# Reshaping a minibinder against a LytR/AlgR family response regulator

The target was a LytR/AlgR family response regulator transcription factor from an unclassified Aquirufa, possibly a single domain of it.

Target sequence: MKTTLKLPELQSCLISDVIYIEGKSNYSIIYTKTAEPITMAKTLKKFESQLRLHPFLRIHKSYLINQAHLTSQSLSPENSLQLSNGTILPVSRRKREQIKKSL

Starting binder sequence: MSEKELIKSIKLFKRFIKEIQKVLDSDLSNKEKKRRIEKITPKFWAEYLKNHPYVFILDDDDVPKEVKKILQEMFDKVEKRVEKLYEKDEDQ

The two are predicted to dock like this:
């Protein structure tokens, strides 16, 4: 049995497939490795709480990233974080150093 | 290829679960429990991901099914308790 993120309407996605979650005003977009992005009427704060024991980091008010999808190459751009799908996100110096130590 | 690294990752994950369980079982306030969990969790993942990138241990087919089932049961119990701890703040 795989570890899944529970979604409405009996949908699920593997937590390990989630690359990052983007928060909007009153909804969030889940970006996954294998499927189209999923839009959820759920705040980023609620996702952060649900994923508390998983390797997710709040790097920005709008971004919750999954450290399991990072490599040393994710740190190639300066002052930012490149995700496995090519997306480049802003990251503070402190969070970048924390991520660097885990790579 | 290292079965030694897999065994290390299993031990790290089990220790992580037990550390979280100890916090949840303590007499600490909910605020302090949250602070402890938020300190423990990234420290564990920082160490774990050096040995086991890209694959959550419970999803790793190289982990024997019997071990995975035990770890899954342990993790599910603490995860539910942690979720409830944080959901009380979500009521606002």
């Amino acid at each position: 049995m795989k570890t899944t993120l529970k979604l409405p309407e009996l949908q699920s996605c593997l937590i390990s497939d989630v690359i990052y979650i983007e928060g909007k005003s009153n909804y969030s977009i889940i970006y996954t490795k294998t499927a189209e992005p999923i839009t959820m009427a759920k705040t980023l704060k609620k996702f952060e709480s649900q994923l508390r024991l998983h390797p997710f980091l709040r790097i920005h008010k709008s971004y919750l990233i999954n450290q399991a999808h990072l490599t040393s190459q994710s740190l190639s751009p300066e002052n930012s974080l490149q995700l496995s799908n090519g997306t480049i996100l802003p990251v503070s110096r402190r969070k970048r150093e924390q991520i660097k130590k885990s790579l | 290829m290292s079965e030694k690294e897999l065994i290390k990752s299993i031990k790290l994950f089990k220790r992580f679960i037990k550390e979280i369980q100890k916090v949840l079982d303590s007499d600490l306030s909910n605020k302090e429990k949250k602070r402890r969990i938020e300190k423990i969790t990234p420290k564990f993942w920082a160490e774990y991901l050096k040995n086991h990138p890209y694959v959550f241990i419970l999803d790793d087919d190289d982990v024997p099914k019997e071990v995975k089932k035990i770890l899954q049961e342990m993790f599910d119990k603490v995860e539910k308790r942690v979720e409830k701890l944080y959901e009380k703040d979500e009521d606002q």

All structures and changes in binding described here were predicted by computation, and none was measured.

## The binder's loop and the helices around target L53

When introduced into the starting binder, D59Q and D61R had no appreciable effect on predicted binding. In the binder's loop, D59 had hydrogen-bonded to the backbone of target T3, whereas Q59 bonded to target S16. R61 gave up the salt bridge from D61 to target K2 and found no lasting partner, which suggested that this charge pair was dispensable. The starting design remained the incumbent.

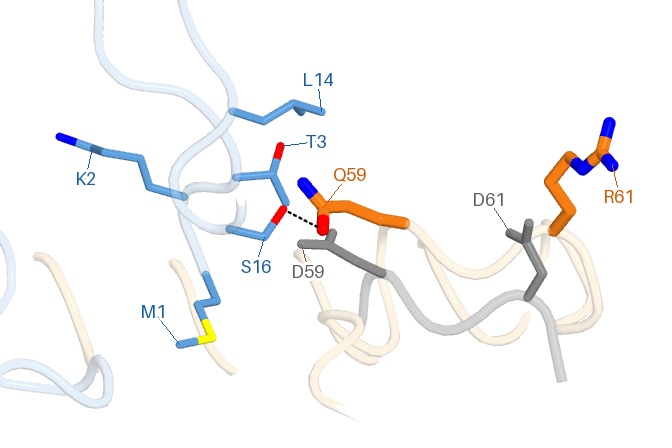
D59Q and D61R near target K2, T3 and S16, with old side chains in gray, new ones in orange and target residues in blue. Throughout, dashed lines are the polar contacts of just the one model drawn; some don't hold up in repeat predictions, and the text doesn't count them.

For the mutant carrying L49N and E79S, the predicted outcome was essentially no change in affinity. N49 lost the leucine's packing against target Q67 and A68, while S79 dropped the hydrogen bond to target H54 and only grazed Q50 and L53. The contacts did not explain why these losses cost so little, and neither substitution was kept.

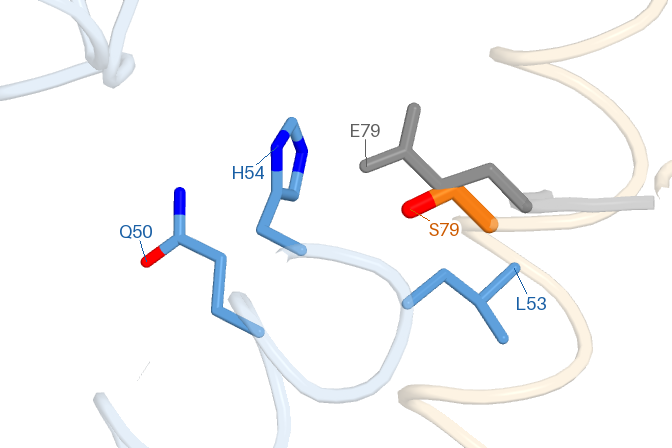
E79S beside target Q50, L53 and H54.

With F16M and T41H in the binder, predicted binding went down sharply. Both original residues had rested against target L53. M16 no longer reached it, while H41 kept that contact and added hydrogen bonds to the backbone of target R52 and H54. Meanwhile, binder I20 lost L53, and the hydrogen bonds from binder W45 to the L53 backbone and from binder E79 to H54 disappeared. The new polar contacts apparently could not compensate for a disturbed fit around the target leucine.

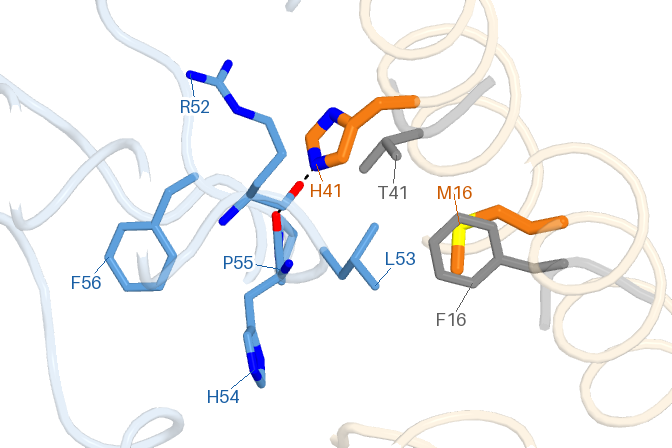
T41H and F16M around target R52, L53 and H54.

Relative to the incumbent, D59R and E90D made the modelled interaction neither stronger nor weaker. R59 lay against target L14 instead of bonding to the T3 backbone. On the binder's third helix, the shorter D90 left target K46 and merely brushed K45. Both positions seemed able to change partners cheaply, and the incumbent stayed.

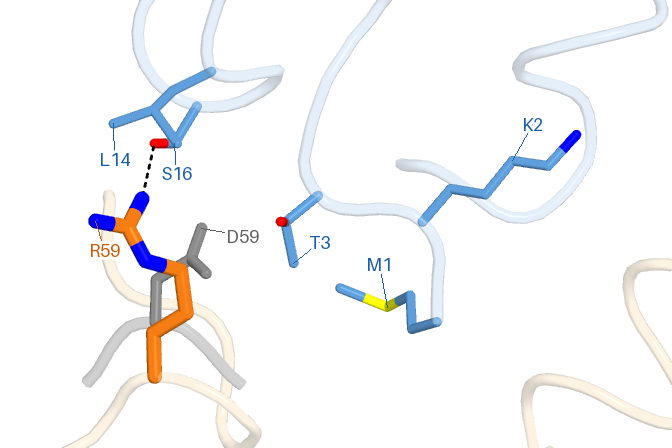
D59R with target T3, L14 and S16.

The modelled complex suggested that T41W and F75M loosened binding greatly. Binder T41 had touched target L53, and binder F75 had covered both L53 and H54, but the mutant could not be placed reliably on the target. A bulky tryptophan may have crowded the site, or methionine may have been a poor replacement for the flat aromatic ring. The pair did not separate these possibilities.

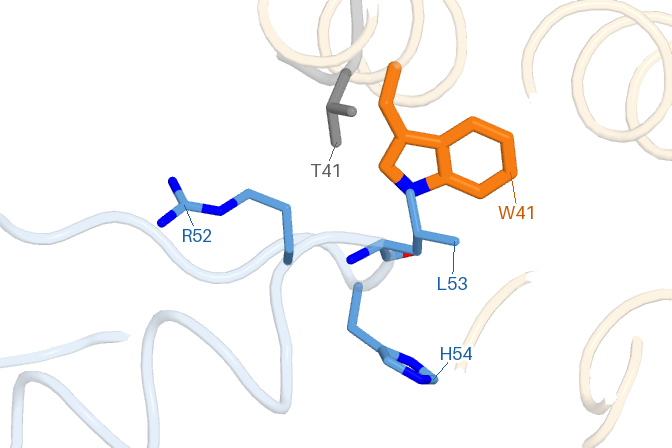
T41W with target R52, L53 and H54.

As for I20V and E90D, predicted binding stayed about where it was. V20, one carbon smaller than isoleucine, still met target L53, and D90 again traded target K46 for a glancing approach to K45. The hydrophobic lining around L53 appeared to tolerate a small trim that preserved the contact. The mutant was not carried forward.

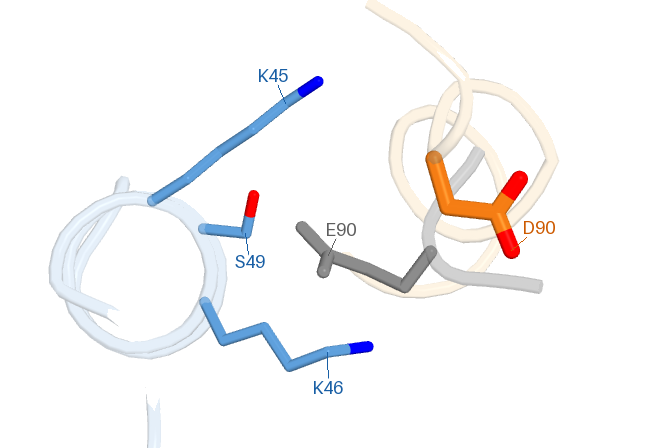
E90D beside target K45, K46 and S49.

## The binder's aromatic residues and their surroundings

Introducing Y54V and Q72I had no clear effect on computed binding. Binder Y54 had lain across target A68, H69 and T71, and binder Q72 had only skimmed target T3. Neither replacement held a consistent contact. The tyrosine therefore seemed to contribute less than its broad footprint implied, and the incumbent was unchanged.

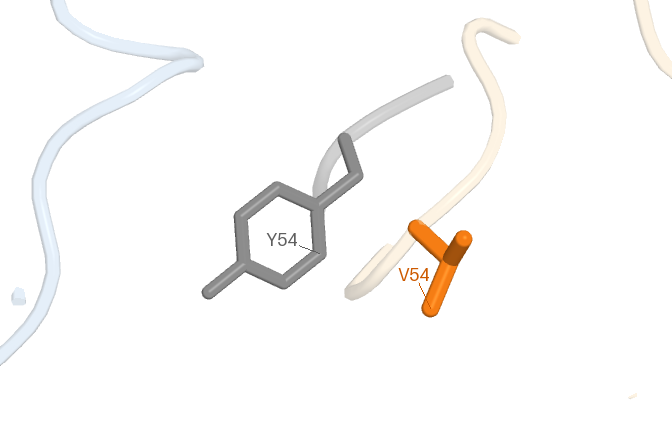
Y54V, with the old binder laid onto the new pose.

For I37F with W45L, the prediction was a large loss of affinity. Binder I37 had leaned on target R52, while binder W45 had hydrogen-bonded to the backbone of target L53 and pressed against H54 and P55. No dependable bound arrangement emerged for the mutant. Leucine has neither tryptophan's ring NH nor its wide surface, which offered a plausible cause, although crowding by F37 could also have contributed.

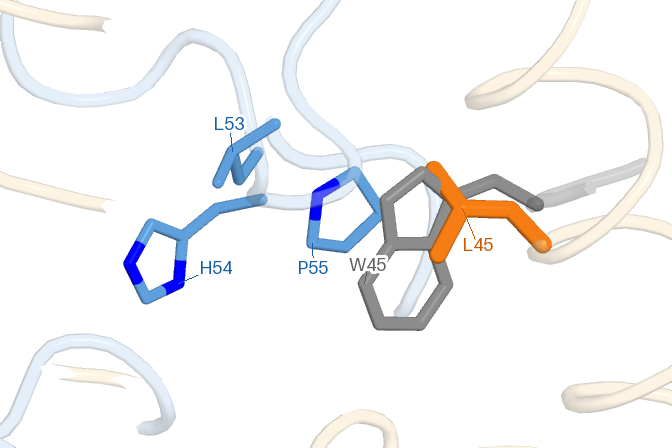
W45L with target L53, H54 and P55.

When A46S and E79L were made, predicted binding stayed put. S46 kept the alanine's contact with target S102, and L79 exchanged the hydrogen bond to target H54 for nonpolar contact with L53. Together with the earlier serine at binder position 79, this suggested that the glutamate's hydrogen bond was not essential. Neither substitution was retained.

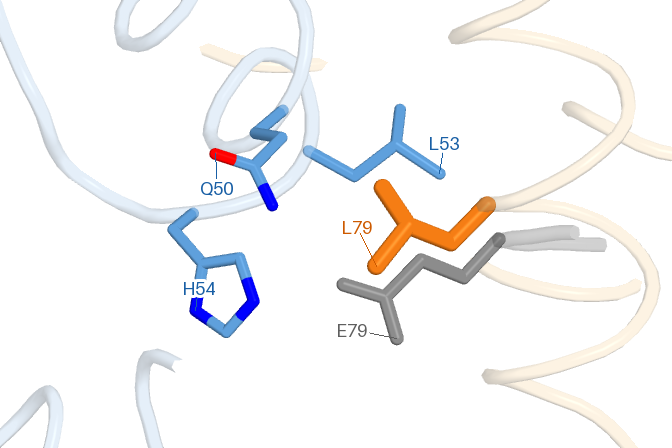
E79L near target Q50, L53 and H54.

Compared with the incumbent, F56Y and E83I made the predicted interaction stronger. Binder E83 had scarcely reached target Q50, whereas I83 settled against it. Binder F56 had touched target T3 and H54, yet Y56 showed no persistent contact in this model. Better packing at Q50 was a reasonable explanation, but neither substitution was tested alone, so the credit could not be assigned. This mutant became the incumbent.

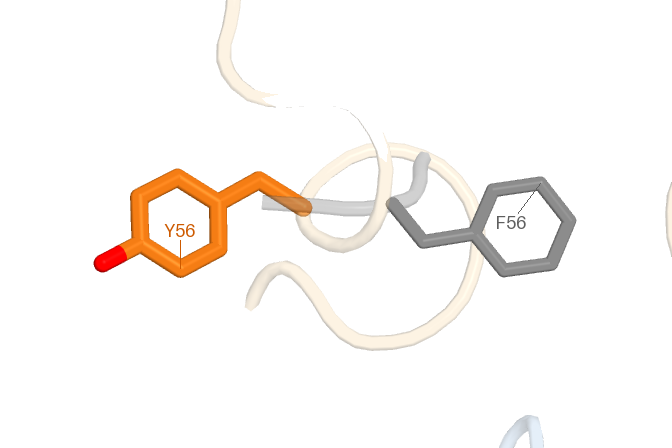
F56Y, with the old binder superimposed on the new pose.

## The ends of the target chain

The model indicated that A46K and Q72R, added to the new incumbent, tightened binding. Where A46 had touched target S102, binder K46 reached the terminal L103, lying against it and hydrogen-bonding to its backbone. At the target's other end, R72 kept the glutamine's contact with M1 and added a hydrogen bond to its backbone. Binder Y56 also gained a hydrogen bond to target H54, and the backbone of binder D59 bonded to target K2.

Long side chains tipped with hydrogen-bond donors plausibly suited the exposed backbone at these chain ends, though their separate contributions were unknown. Both substitutions joined F56Y and E83I in the incumbent.

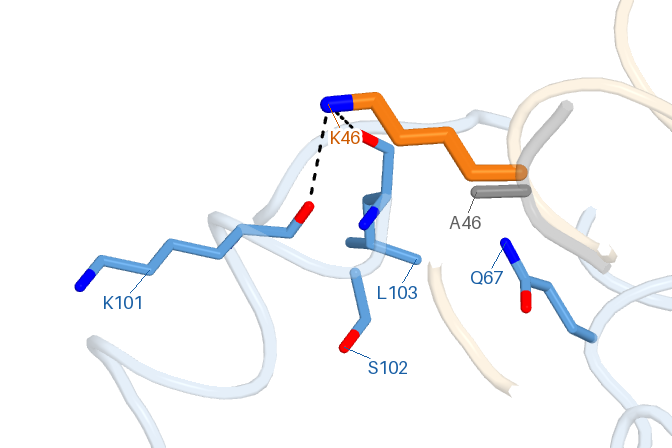
A46K near target K101, S102 and L103.

Placed in this binder, Y54K and R72Y had little effect on predicted binding. K54 lost the contacts that the tyrosine had by then formed with target S16, P55 and A68. Y72 left target M1 and spread over K2, T3 and L5, and binder L58 and F75 also picked up L5. This new packing may have offset the losses, which included a salt bridge from binder E38 to target R52. The incumbent was kept.

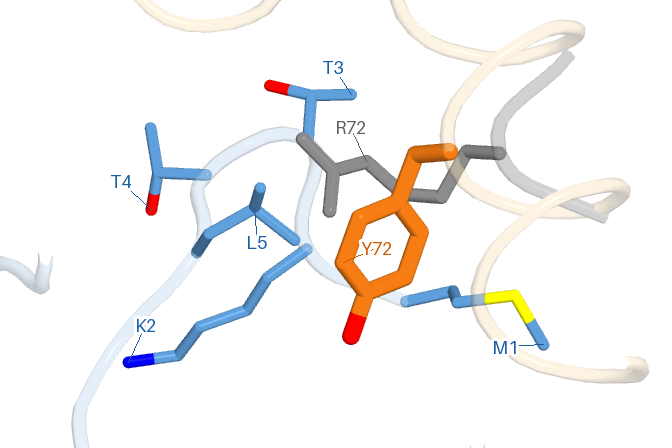
R72Y along target M1 through L5.

The predicted result of F16V with D59L was a severe loss of affinity. Binder F16 had contacted target L53, and binder D59 had held target K2 and T3 through packing and hydrogen bonds. The mutant's position on the target was too uncertain to show new contacts. Since the starting design had tolerated other residues at 59, and both mutants lacking F16 fared badly, suspicion fell on the missing phenylalanine. However, D59 had become more engaged since those early mutants, so its loss may have mattered too.

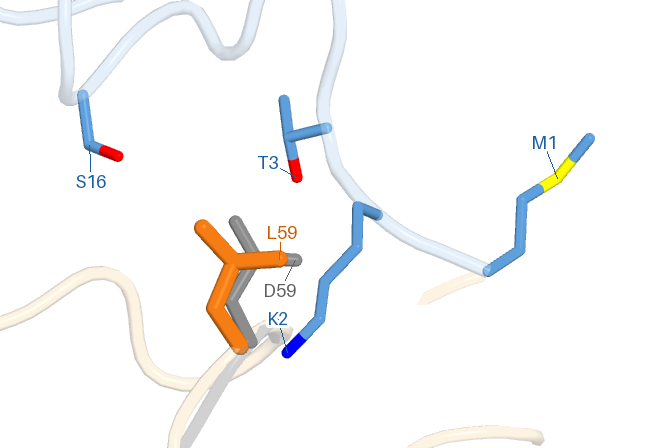
D59L with target M1, K2, T3 and S16, the mutant laid onto the earlier design's pose.

## Around target H54, P55 and A68

Once Y56A and E79A were made, computed binding fell steeply. In the incumbent, Y56 had nestled among target T3, I15, H54 and P55, and both Y56 and E79 had hydrogen-bonded to H54. A56 made no stable contact, and A79 only grazed target L53. Binder K46 also lost its bond to target L103. Given the earlier tolerance at position 79, removing the tyrosine was the likelier cause, though stripping both hydrogen bonds from H54 at once may have added to the cost.

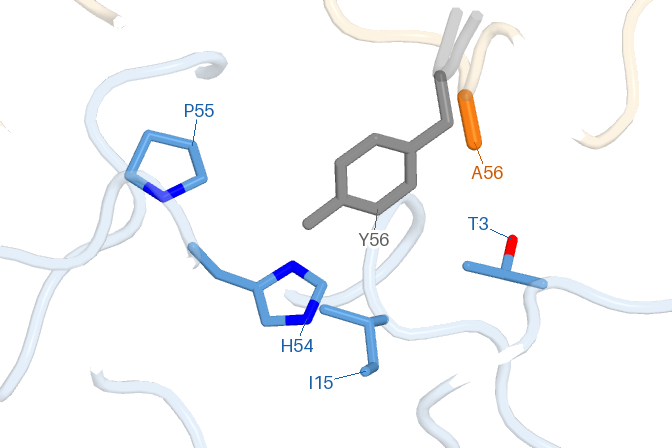
Y56A among target T3, I15, H54 and P55.

Against the incumbent, L49E and Y54M made the modelled interaction weaker. Binder L49 had sat against target Q67 and A68, and binder Y54 against target S16, P55 and A68. E49 was left just brushing Q67, and M54 just brushing A68, while binder Y56 slipped off target I15. Each position had accepted a substitution before, so the penalty might have come from uncovering A68 on both sides or from the new negative charge.

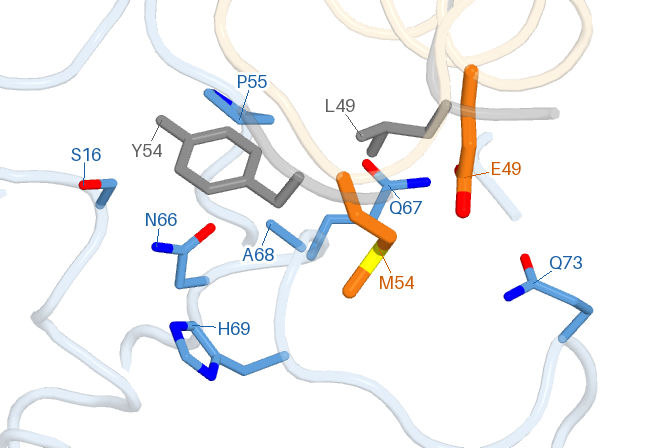
Y54M and L49E near target S16, P55, Q67 and A68.

Modelling suggested that Y54D and V82E loosened binding drastically. Besides removing the tyrosine from target S16, P55 and A68, this pair replaced a valine that had fitted against target R52 and L53. No trustworthy complex resulted. Burying a carboxylate beside a leucine is usually costly, which made E82 a plausible culprit, especially as binder position 54 had tolerated valine and lysine. A penalty from D54 could not be excluded.

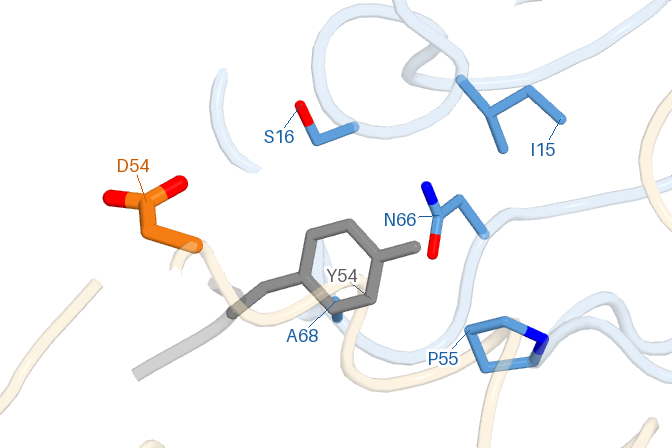
Y54D with target S16, P55 and A68, the mutant laid onto the earlier design's pose.

## Target M1, K2 and T3

In the case of R72Y and E90R, expected binding remained about the same. Y72 exchanged the arginine's hold on target M1 for packing against K2, and R90 lost the glutamate's hydrogen bond to target S49. Binder D59 lost part of its grip on target K2 and T3, while binder K69 gained contact with M1. Tyrosine again appeared to be a workable alternative at position 72, but the incumbent stood.

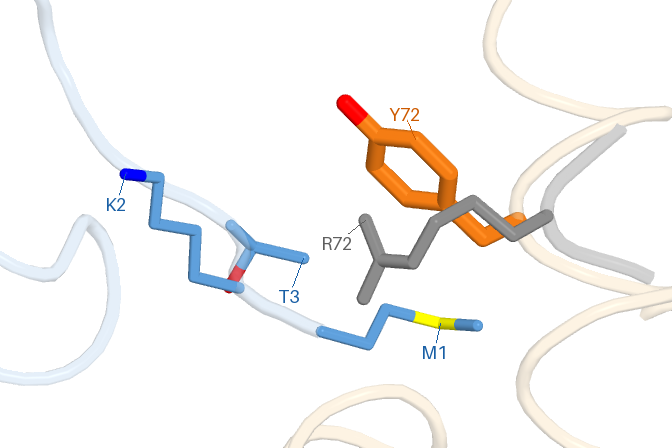
R72Y beside target M1, K2 and T3.

When introduced together, D59G and R72G impaired predicted binding. G59 kept none of the aspartate's contacts with target K2 and T3, and G72 retained only a trace of the arginine's contact with target M1. Other replacements had been tolerated at each position, so the cost may have come from releasing the target's N-terminus at both points together. Glycine's flexibility could also have unsettled the binder's loop or third helix.

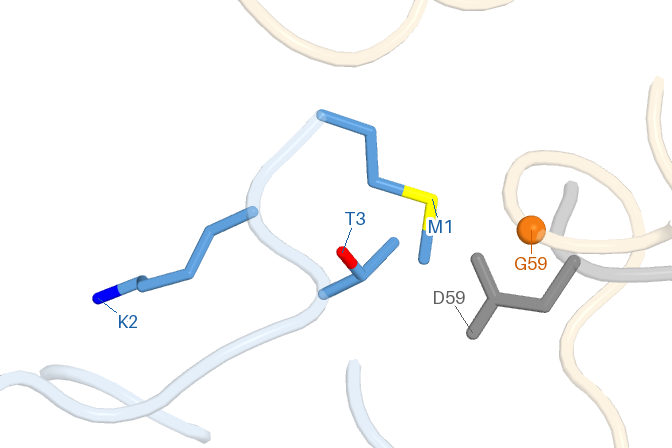
D59G beside target M1, K2 and T3.

## What the target wants from a binder

The best design overall carried A46K, F56Y, Q72R and E83I. It was predicted to bind far better than the starting design, and its interface was modelled with confidence.

Final binder sequence: MSEKELIKSIKLFKRFIKEIQKVLDSDLSNKEKKRRIEKITPKFWKEYLKNHPYVYILDDDDVPKEVKKILREMFDKVEKRVIKLYEKDEDQ

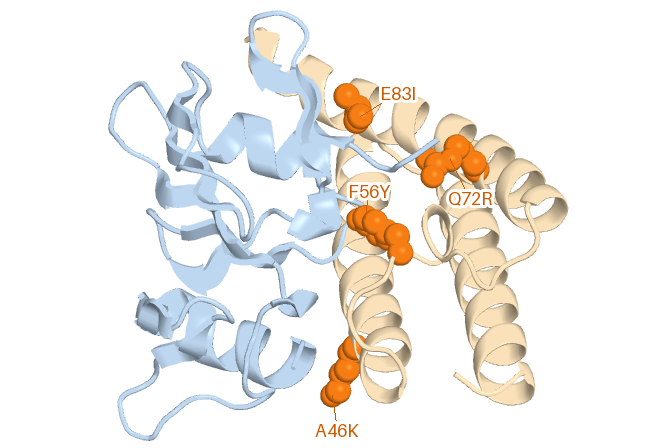
The whole final complex, with the target in pale blue, the binder in pale orange and the side chains that differ from the start as orange spheres.

Above all, the predictions favored a close, largely hydrophobic fit around target R52, L53 and H54, supplied by binder F16, I20, I37, T41, W45, F75 and V82. This meant aromatic rings at 16, 45 and 75, with W45 also bonding to the target backbone, and compact, uncharged side chains at the other positions. Valine was tolerated at 20, but every other mutant that altered this group did far worse, although each carried two substitutions.

Around that center, the models favored binder Y56 near target H54 together with I83 against target Q50. They also favored long hydrogen-bond donors at binder positions 46 and 72, reaching target L103 and M1, with tyrosine an alternative at 72. Those chain-end contacts could differ if the target sequence is part of a longer protein. Binder positions 54, 59, 61, 79 and 90 were more forgiving, depending on the accompanying substitution.

The predictions argued against shrinking the central aromatics, adding bulk at binder 37 or 41, and introducing acidic residues at 49, 54 or 82, at least in the pairs tried. They also disfavored cutting back side chains that shared a target patch, as with binder 56 and 79 at target H54, or binder 59 and 72 at the target's N-terminus.